# Fitting a minibinder to a helical surface of the HslUV ATPase

How can one small protein cover hydrophobic side chains while also suiting the acids and polar loop beside them? That is the problem posed by this site on the molecular chaperone and ATPase component of HslUV protease from Gammaproteobacteria. Every structure and binding outcome here comes from computation rather than experiment.

Target sequence: MQGRLPIRVELSALTAEDFERILTEPNASLTEQYKALMATEGVSIEFTQDAIKKIAEAAFRVNEKTENIGARRLHTVMERLMDKISFDASDMNGQTVNIDAAYVIEALGEVIENEDLSRFIL

Starting minibinder, 68 residues: SESERILREKERKLEALKRARLSGREKRRILMRIMLDANVKLFVQGDKEAIDRSKAMIEEARFAILGQ

Folding the sequences together gives this model.
């Protein structure tokens, strides 16, 4: 974690389309990197395109509600999603966790609607 | 350049993580944070070469820390 006040300048709010590109852009596909990291834990995941769109929309919406900017909001969303995936995987006997739009909505619905998340963002 | 600053900062964090006395699960979580932060910052810079470099750095660190 960056420890102290970072020197980076907070830029204008990223759009949902920006988050979608960050997640899927071919050279730096975050979804591929997340899959690789979860595989080291023995958890296999697959993302649909609709799930990626929902994740991006969630990150954008959290950004609007909390007035935070930058990568921290996408990190909050992804961390919550990955925690839920790890929890669900324990009940699936090692089968692939398929992350579609419905899964994302269920996993993040309370997070998006609950402003208490702003209290845990640091 | 700003991209170079971002890459060097991430490299230092990854080196510290390799040496940290943390569980594999804790290291995975921190690695995910470093990975996401680097990708967002470099996306804002629009520097595709730096993004490729960052991906390679993360992959190398994953193998060094987690063996995969």
């Amino acid at each position: 974690m960056q420890g102290r006040l970072p020197i980076r300048v907070e830029l204008s709010a990223l759009t949902a389309e920006d988050f979608e590109r960050i997640l899927t852009e071919p050279n730096a596909s975050l979804t591929e990197q997340y899959k690789a990291l979860m595989a080291t834990e023995g958890v296999s995941i697959e993302f649909t395109q609709d799930a990626i769109k929902k994740i991006a929309e969630a990150a954008f919406r959290v950004n609007e509600k909390t007035e935070n900017i930058g990568a921290r909001r996408l990190h909050t969303v992804m961390e919550r999603l990955m925690d839920k995936i790890s929890f669900d995987a324990s009940d699936m006997n090692g089968q692939t966790v398929n992350i579609d739009a419905a899964y994302v909505i269920e996993a993040l619905g309370e997070v998006i609607e609950n402003e208490d998340l702003s209290r845990f963002i640091l | 350049s700003e991209s170079e600053r971002i890459l060097r900062e991430k490299e230092r964090k990854l080196e510290a993580l390799k040496r940290a006395r943390l569980s594999g699960r804790e290291k995975r979580r921190i690695l995910m944070r470093i990975m996401l932060d680097a990708n967002v910052k470099l996306f804002v810079q629009g520097d595709k070469e730096a993004i490729d470099r960052s991906k390679a750095m993360i992959e190398e660190a994953r193998f060094a820390i987690l063996g995969q």

Each candidate makes one or more swaps in the reference, the best design so far, and is compared with it. Swaps always name binder residues, and they carry forward only if the candidate ranks higher.

## Helix 2 and the acidic patch

The first candidate combines Arg29Lys and Asn39Leu, and is predicted to perform worse than the reference. Binder Arg29 originally forms salt bridges with target Glu79 and Asp83, while Asn39 hydrogen-bonds to the backbone of target Ala28 and rests against target Leu30. The candidate has no reliable bound arrangement, and this pair alone cannot show which swap is responsible.

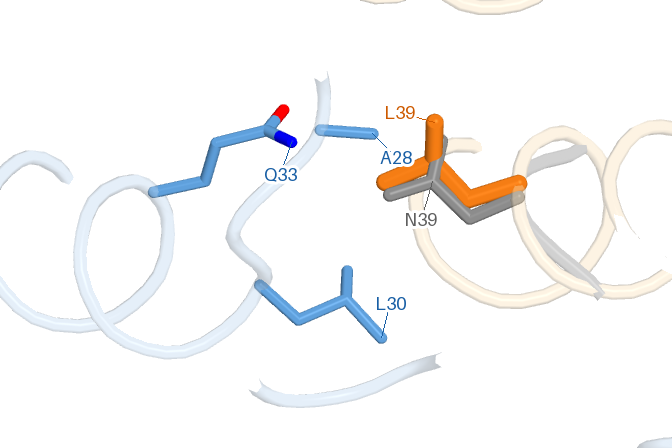
Asn39Leu is laid onto the earlier design's pose, with the old side chain gray, the new one orange, and target Ala28, Leu30 and Gln33 blue. The close-ups each come from a single predicted structure, whose polar contacts are dashed; the text counts only contacts that most of the models share.

Arg29Lys alone reads as a probable loss in predicted affinity. The model again cannot place the binder confidently. Lysine keeps the positive charge, so bridging target Glu79 and Asp83 may depend on arginine's longer reach and broad guanidinium group.

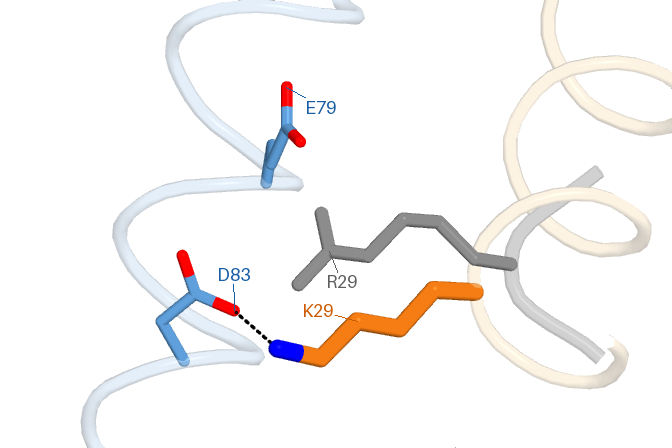
Arg29Lys is shown with target Glu79 and Asp83.

Carrying Arg33Leu, the binder is expected to attach less firmly. Leucine cannot reproduce the salt bridge from binder Arg33 to target Glu79, and no dependable pose emerges. A hydrophobic side chain probably suits this charged neighborhood poorly.

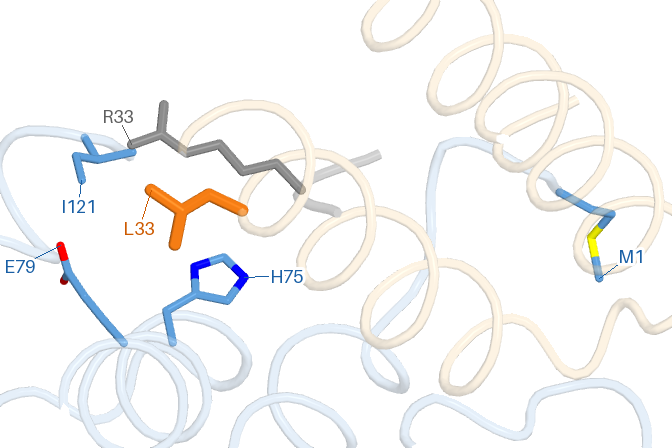
Arg33Leu is shown with target Met1, His75, Glu79 and Ile121.

## The hydrophobic center and the end of helix 3

Leu36Val makes the modelled binder stickier, and this candidate becomes the reference. Valine touches the same target residues as leucine: Leu30, Leu74 and His75. Nearby, binder Met32 gains contact with target His75, Met78 and Glu79, although binder Met35 leaves target Leu37 and binder Ile51 leaves target Ala28. The smaller side chain may give Met32, one helical turn away, room to settle.

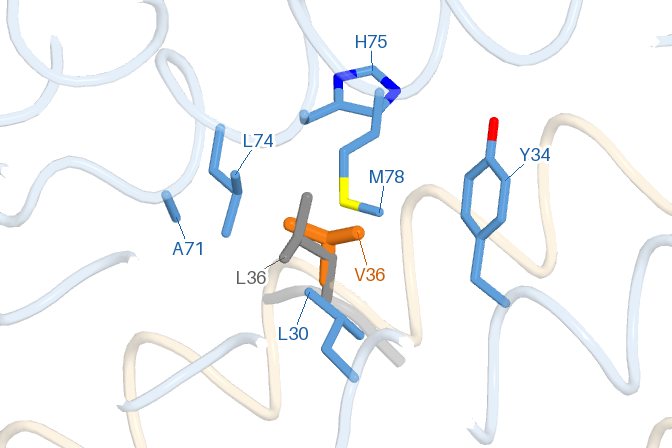
Leu36Val appears among target residues including Leu30, Leu74 and His75.

The Leu66Phe form performs far better in the prediction and is carried forward. Both side chains lie against target Thr40 from the end of helix 3. Binder Gln68 gains a hydrogen bond to the backbone of target Ala39, and binder Ile51 returns to target Ala28, while binder Asn39 loses its hydrogen bond and packing. The ring may cover Thr40 more fully, but the contacts do not clearly explain so large a gain.

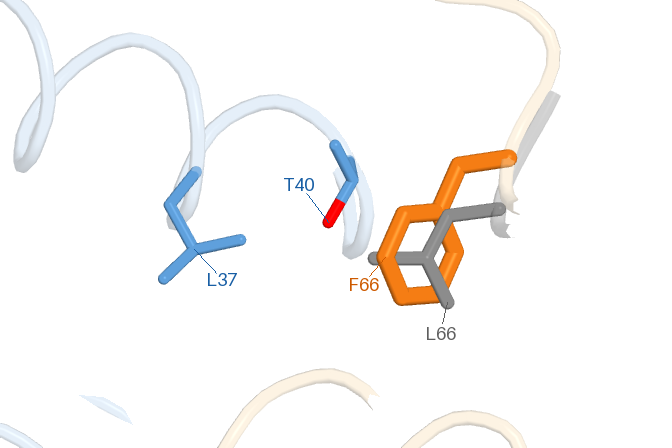
Leu66Phe is shown with target Leu37 and Thr40.

Met32Ile together with Met35Thr probably means a large loss in computed affinity. In the reference, binder Met32 meets target Tyr34, Leu37, Met78 and Glu79, and binder Met35 meets target Leu30, Gln33 and Tyr34. The candidate cannot be placed reliably. Shorter, beta-branched residues may fail to fill the space that flexible methionines occupy, though neither swap can be blamed individually.

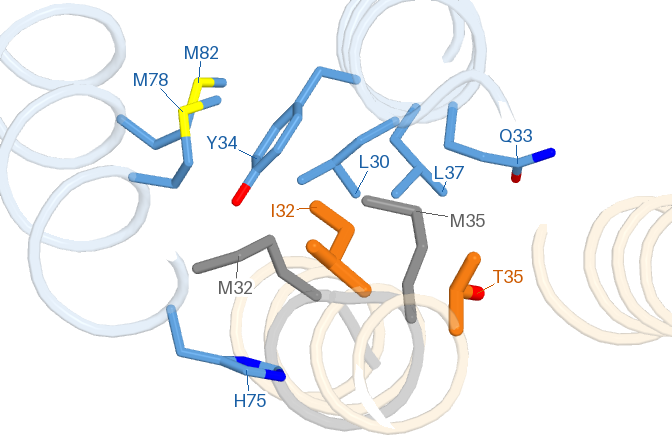
Met32Ile and Met35Thr appear among target residues including Leu30, Tyr34, Leu37 and Met78.

With Arg62Asn, the binder is predicted to hold on far less firmly. Arginine stretches from helix 3 across target Ala36, Leu37 and Thr40, whereas asparagine reaches only Leu37. Some packing appears along helix 2, but other packing goes, as does the hydrogen bond from binder Gln68. Arginine makes no salt bridge to the target here, so its value probably lies in the surface its long side chain covers.

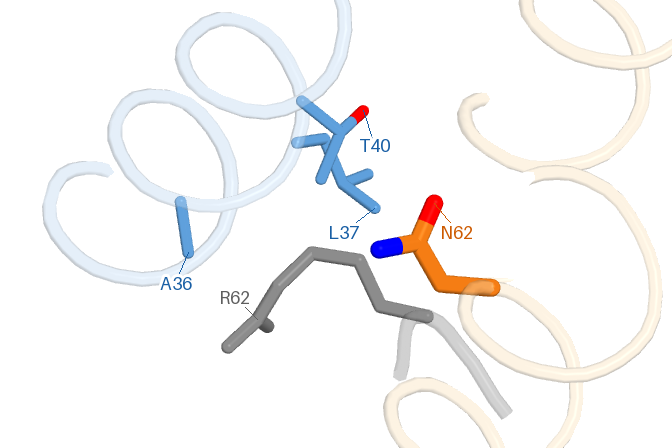
Arg62Asn is shown with target Ala36, Leu37 and Thr40.

## The target's loop and the neighboring helices

Asn39Thr and Ile51Leu together render the binder stickier in the model, and both join the reference. Binder Asn39 only grazes the target by this stage, whereas threonine sits against target Ala28 and Leu30. Leucine keeps isoleucine's contacts with target Asn27 and Ala28. Binder Lys48 also reaches target Asn27, and binder Lys55 hydrogen-bonds to the backbone of target Pro26. A closer fit around this loop is a plausible cause, with the credit belonging to the pair.

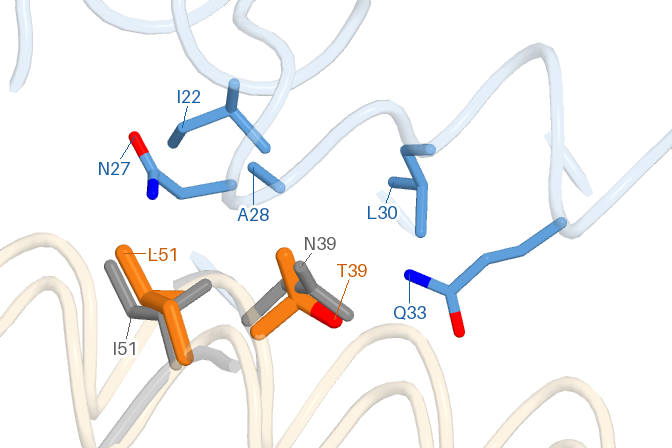
Asn39Thr and Ile51Leu are shown with target Ile22, Asn27, Ala28, Leu30 and Gln33.

The Arg28Lys form is predicted to perform on a par with the reference, so arginine stays. Lysine preserves the salt bridge from helix 2 to target Glu41 and the packing against target Leu37. It gives up a hydrogen bond to target Thr40 and touches target Met82 instead. Unlike position 29, this position seems to accept either basic residue.

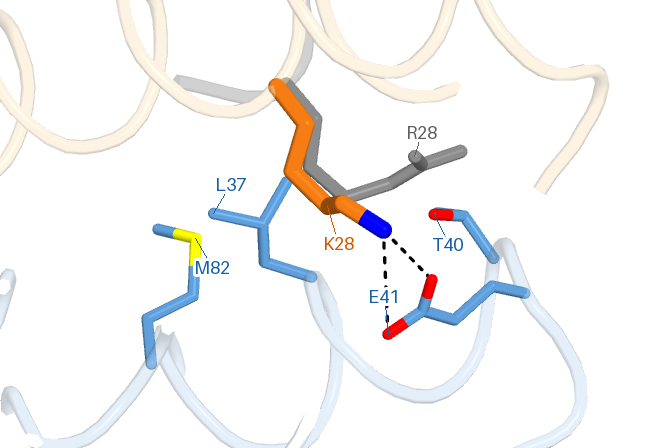
Arg28Lys is shown with target Leu37, Thr40, Glu41 and Met82.

Met32Phe probably makes no real difference to predicted affinity and is set aside. The ring retains methionine's contacts with target Tyr34, Leu37, Met78 and Glu79, and adds target His75 and Met82. There appears to be room for an aromatic group, but touching more residues does not automatically improve a design.

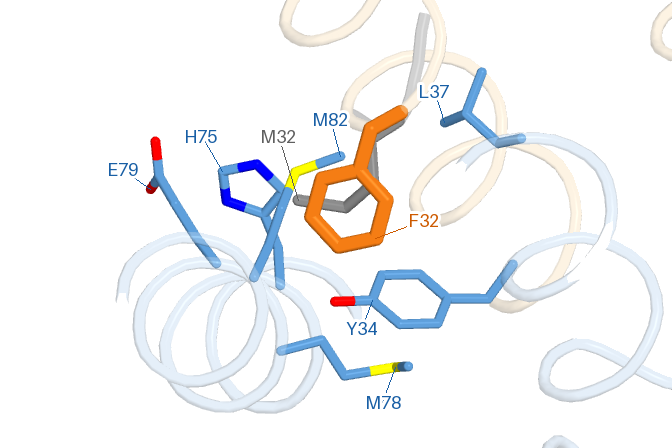
Met32Phe appears among target Tyr34, Leu37, His75, Met78, Glu79 and Met82.

Carrying Leu51Tyr, the binder is expected to attach less firmly. Tyrosine stays against target Ala28 and hydrogen-bonds to its backbone and to target Gln33, which also bonds to binder Thr39. However, leucine's contact with target Asn27 disappears, along with the hydrogen bonds from binder Asp52 to that asparagine and from binder Lys55 to target Pro26. The bulky ring may disturb the fit around the loop more than its new bonds repay.

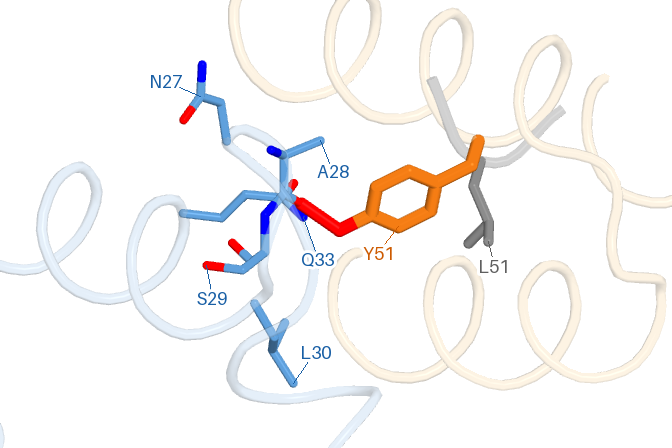
Leu51Tyr is shown with target Asn27, Ala28, Ser29, Leu30 and Gln33.

Phe43Pro leaves the modelled binder far less sticky. Phenylalanine spreads over target Leu14, Asp18, Arg21 and Ile22, while proline makes no lasting contact, and binder Arg29, Thr39 and Lys55 lose interactions too. Proline also lacks the backbone hydrogen that helices use for bonding, so distortion of helix 2 may compound the loss of the ring.

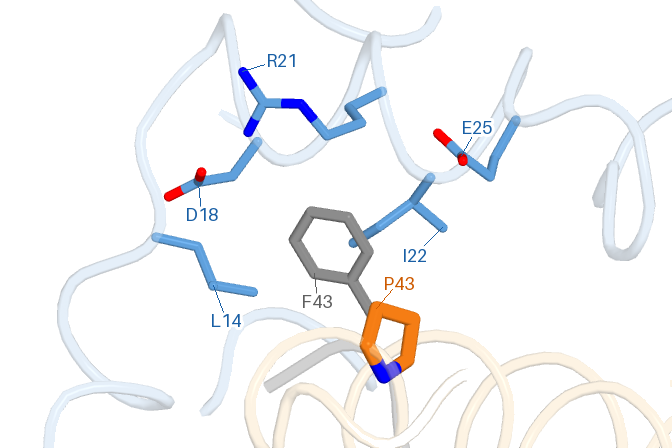
Phe43Pro is shown with target Leu14, Asp18, Arg21, Ile22 and Glu25.

The Leu51Gln form performs about as well as the reference in the prediction, and leucine is kept. Glutamine remains against target Asn27 but loses target Ala28, while binder Val44 picks up target Leu11. Since a polar residue is tolerated here, tyrosine's difficulty more likely comes from its size or shape.

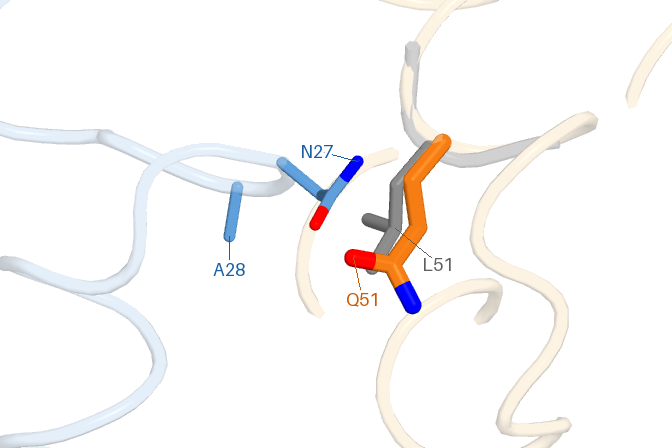
Leu51Gln is shown with target Asn27 and Ala28.

## Helix 1 and the rim of the interface

Lys10Ala reads as probably no real change in computed affinity and is not retained. Neither lysine nor alanine at this helix 1 position touches the target consistently, which fits the neutral result.

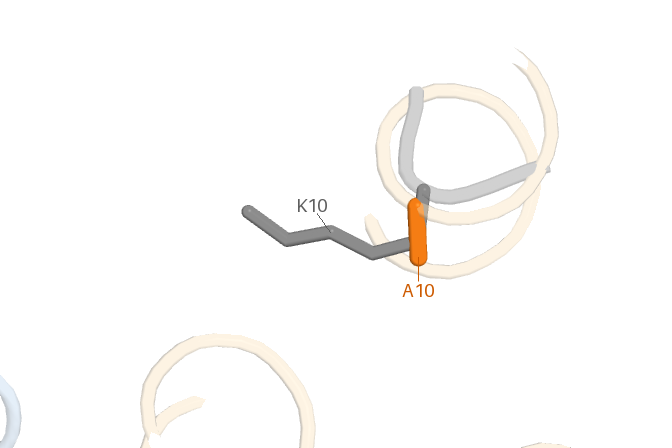
Lys10Ala is shown with no target residue close enough to draw.

With Lys55Phe, the binder is predicted to attach about as firmly as before, so the reference stands. Both residues lie against target Gln33, but the hydrogen bond to target Pro26 gives way to one from the binder's backbone to Gln33. Binder Lys41 and Val44 gain contact with target Ile69, while binder Met35 loses target Tyr34 and binder Asp37 approaches the like-charged target Glu67. These changes may roughly cancel.

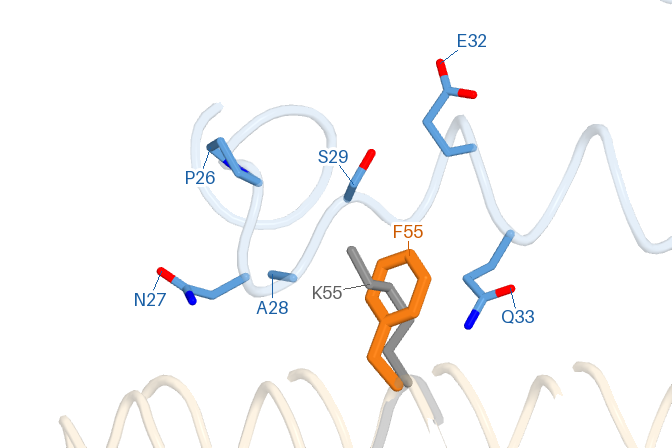
Lys55Phe appears beside target residues including Pro26, Glu32 and Gln33.

Lys13Glu makes the binder stickier in the model and gives a new reference. Neither side chain on helix 1 has a stable contact with the target, and the only contact change is the loss of the salt bridge from binder Arg33 to target Glu79. The contacts do not explain the gain, though reversing a charge could affect the binder's own fold or longer-range electrostatics.

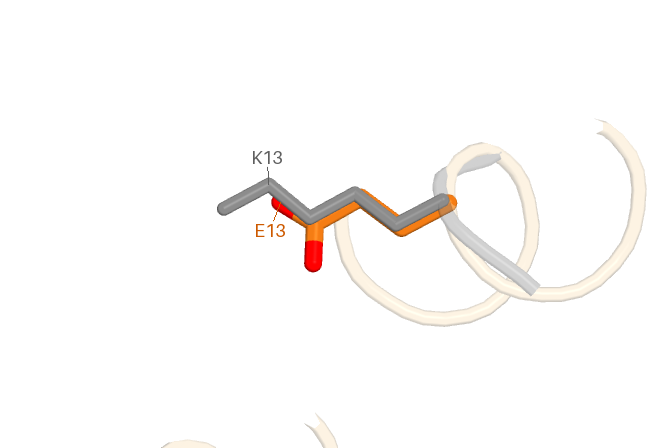
Lys13Glu is shown with no target residue close enough to draw.

## The whole interface

The best design overall carries Lys13Glu, Leu36Val, Asn39Thr, Ile51Leu and Leu66Phe. It ranks far above the start, with a confidently predicted interface.

Final sequence: SESERILREKERELEALKRARLSGREKRRILMRIMVDATVKLFVQGDKEALDRSKAMIEEARFAIFGQ

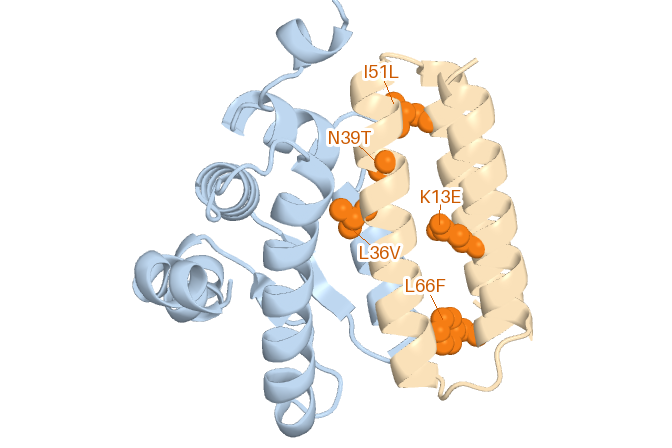
The final complex shows the target in pale blue and the binder in pale orange, with side chains that differ from the start as orange spheres.

The predictions favor a hydrophobic face on binder helix 2, built from Leu31, Met32, Met35, Val36, Val40, Phe43 and Val44. Size matters locally: valine beats leucine at 36, while 32 accepts methionine or phenylalanine. Basic residues flank this face, with arginine or lysine at 28 for target Glu41, and arginine at 29 for target Glu79 and Asp83. Arginine also beats leucine at 33 in the starting design, although it ends up against target His75 without its salt bridge.

On binder helix 3, the predictions favor a long arginine at 62 and phenylalanine at 66, both against target Thr40. The target's loop suits binder Thr39 paired with leucine or glutamine at 51, supported by hydrogen bonds from binder Asp52 and Lys55. Away from the interface, glutamate is preferred to lysine at 13.

The swaps predicted to cost most are proline at 43, asparagine at 62, and shortening both central methionines together. Lysine at 29, leucine at 33 and tyrosine at 51 are also disfavored.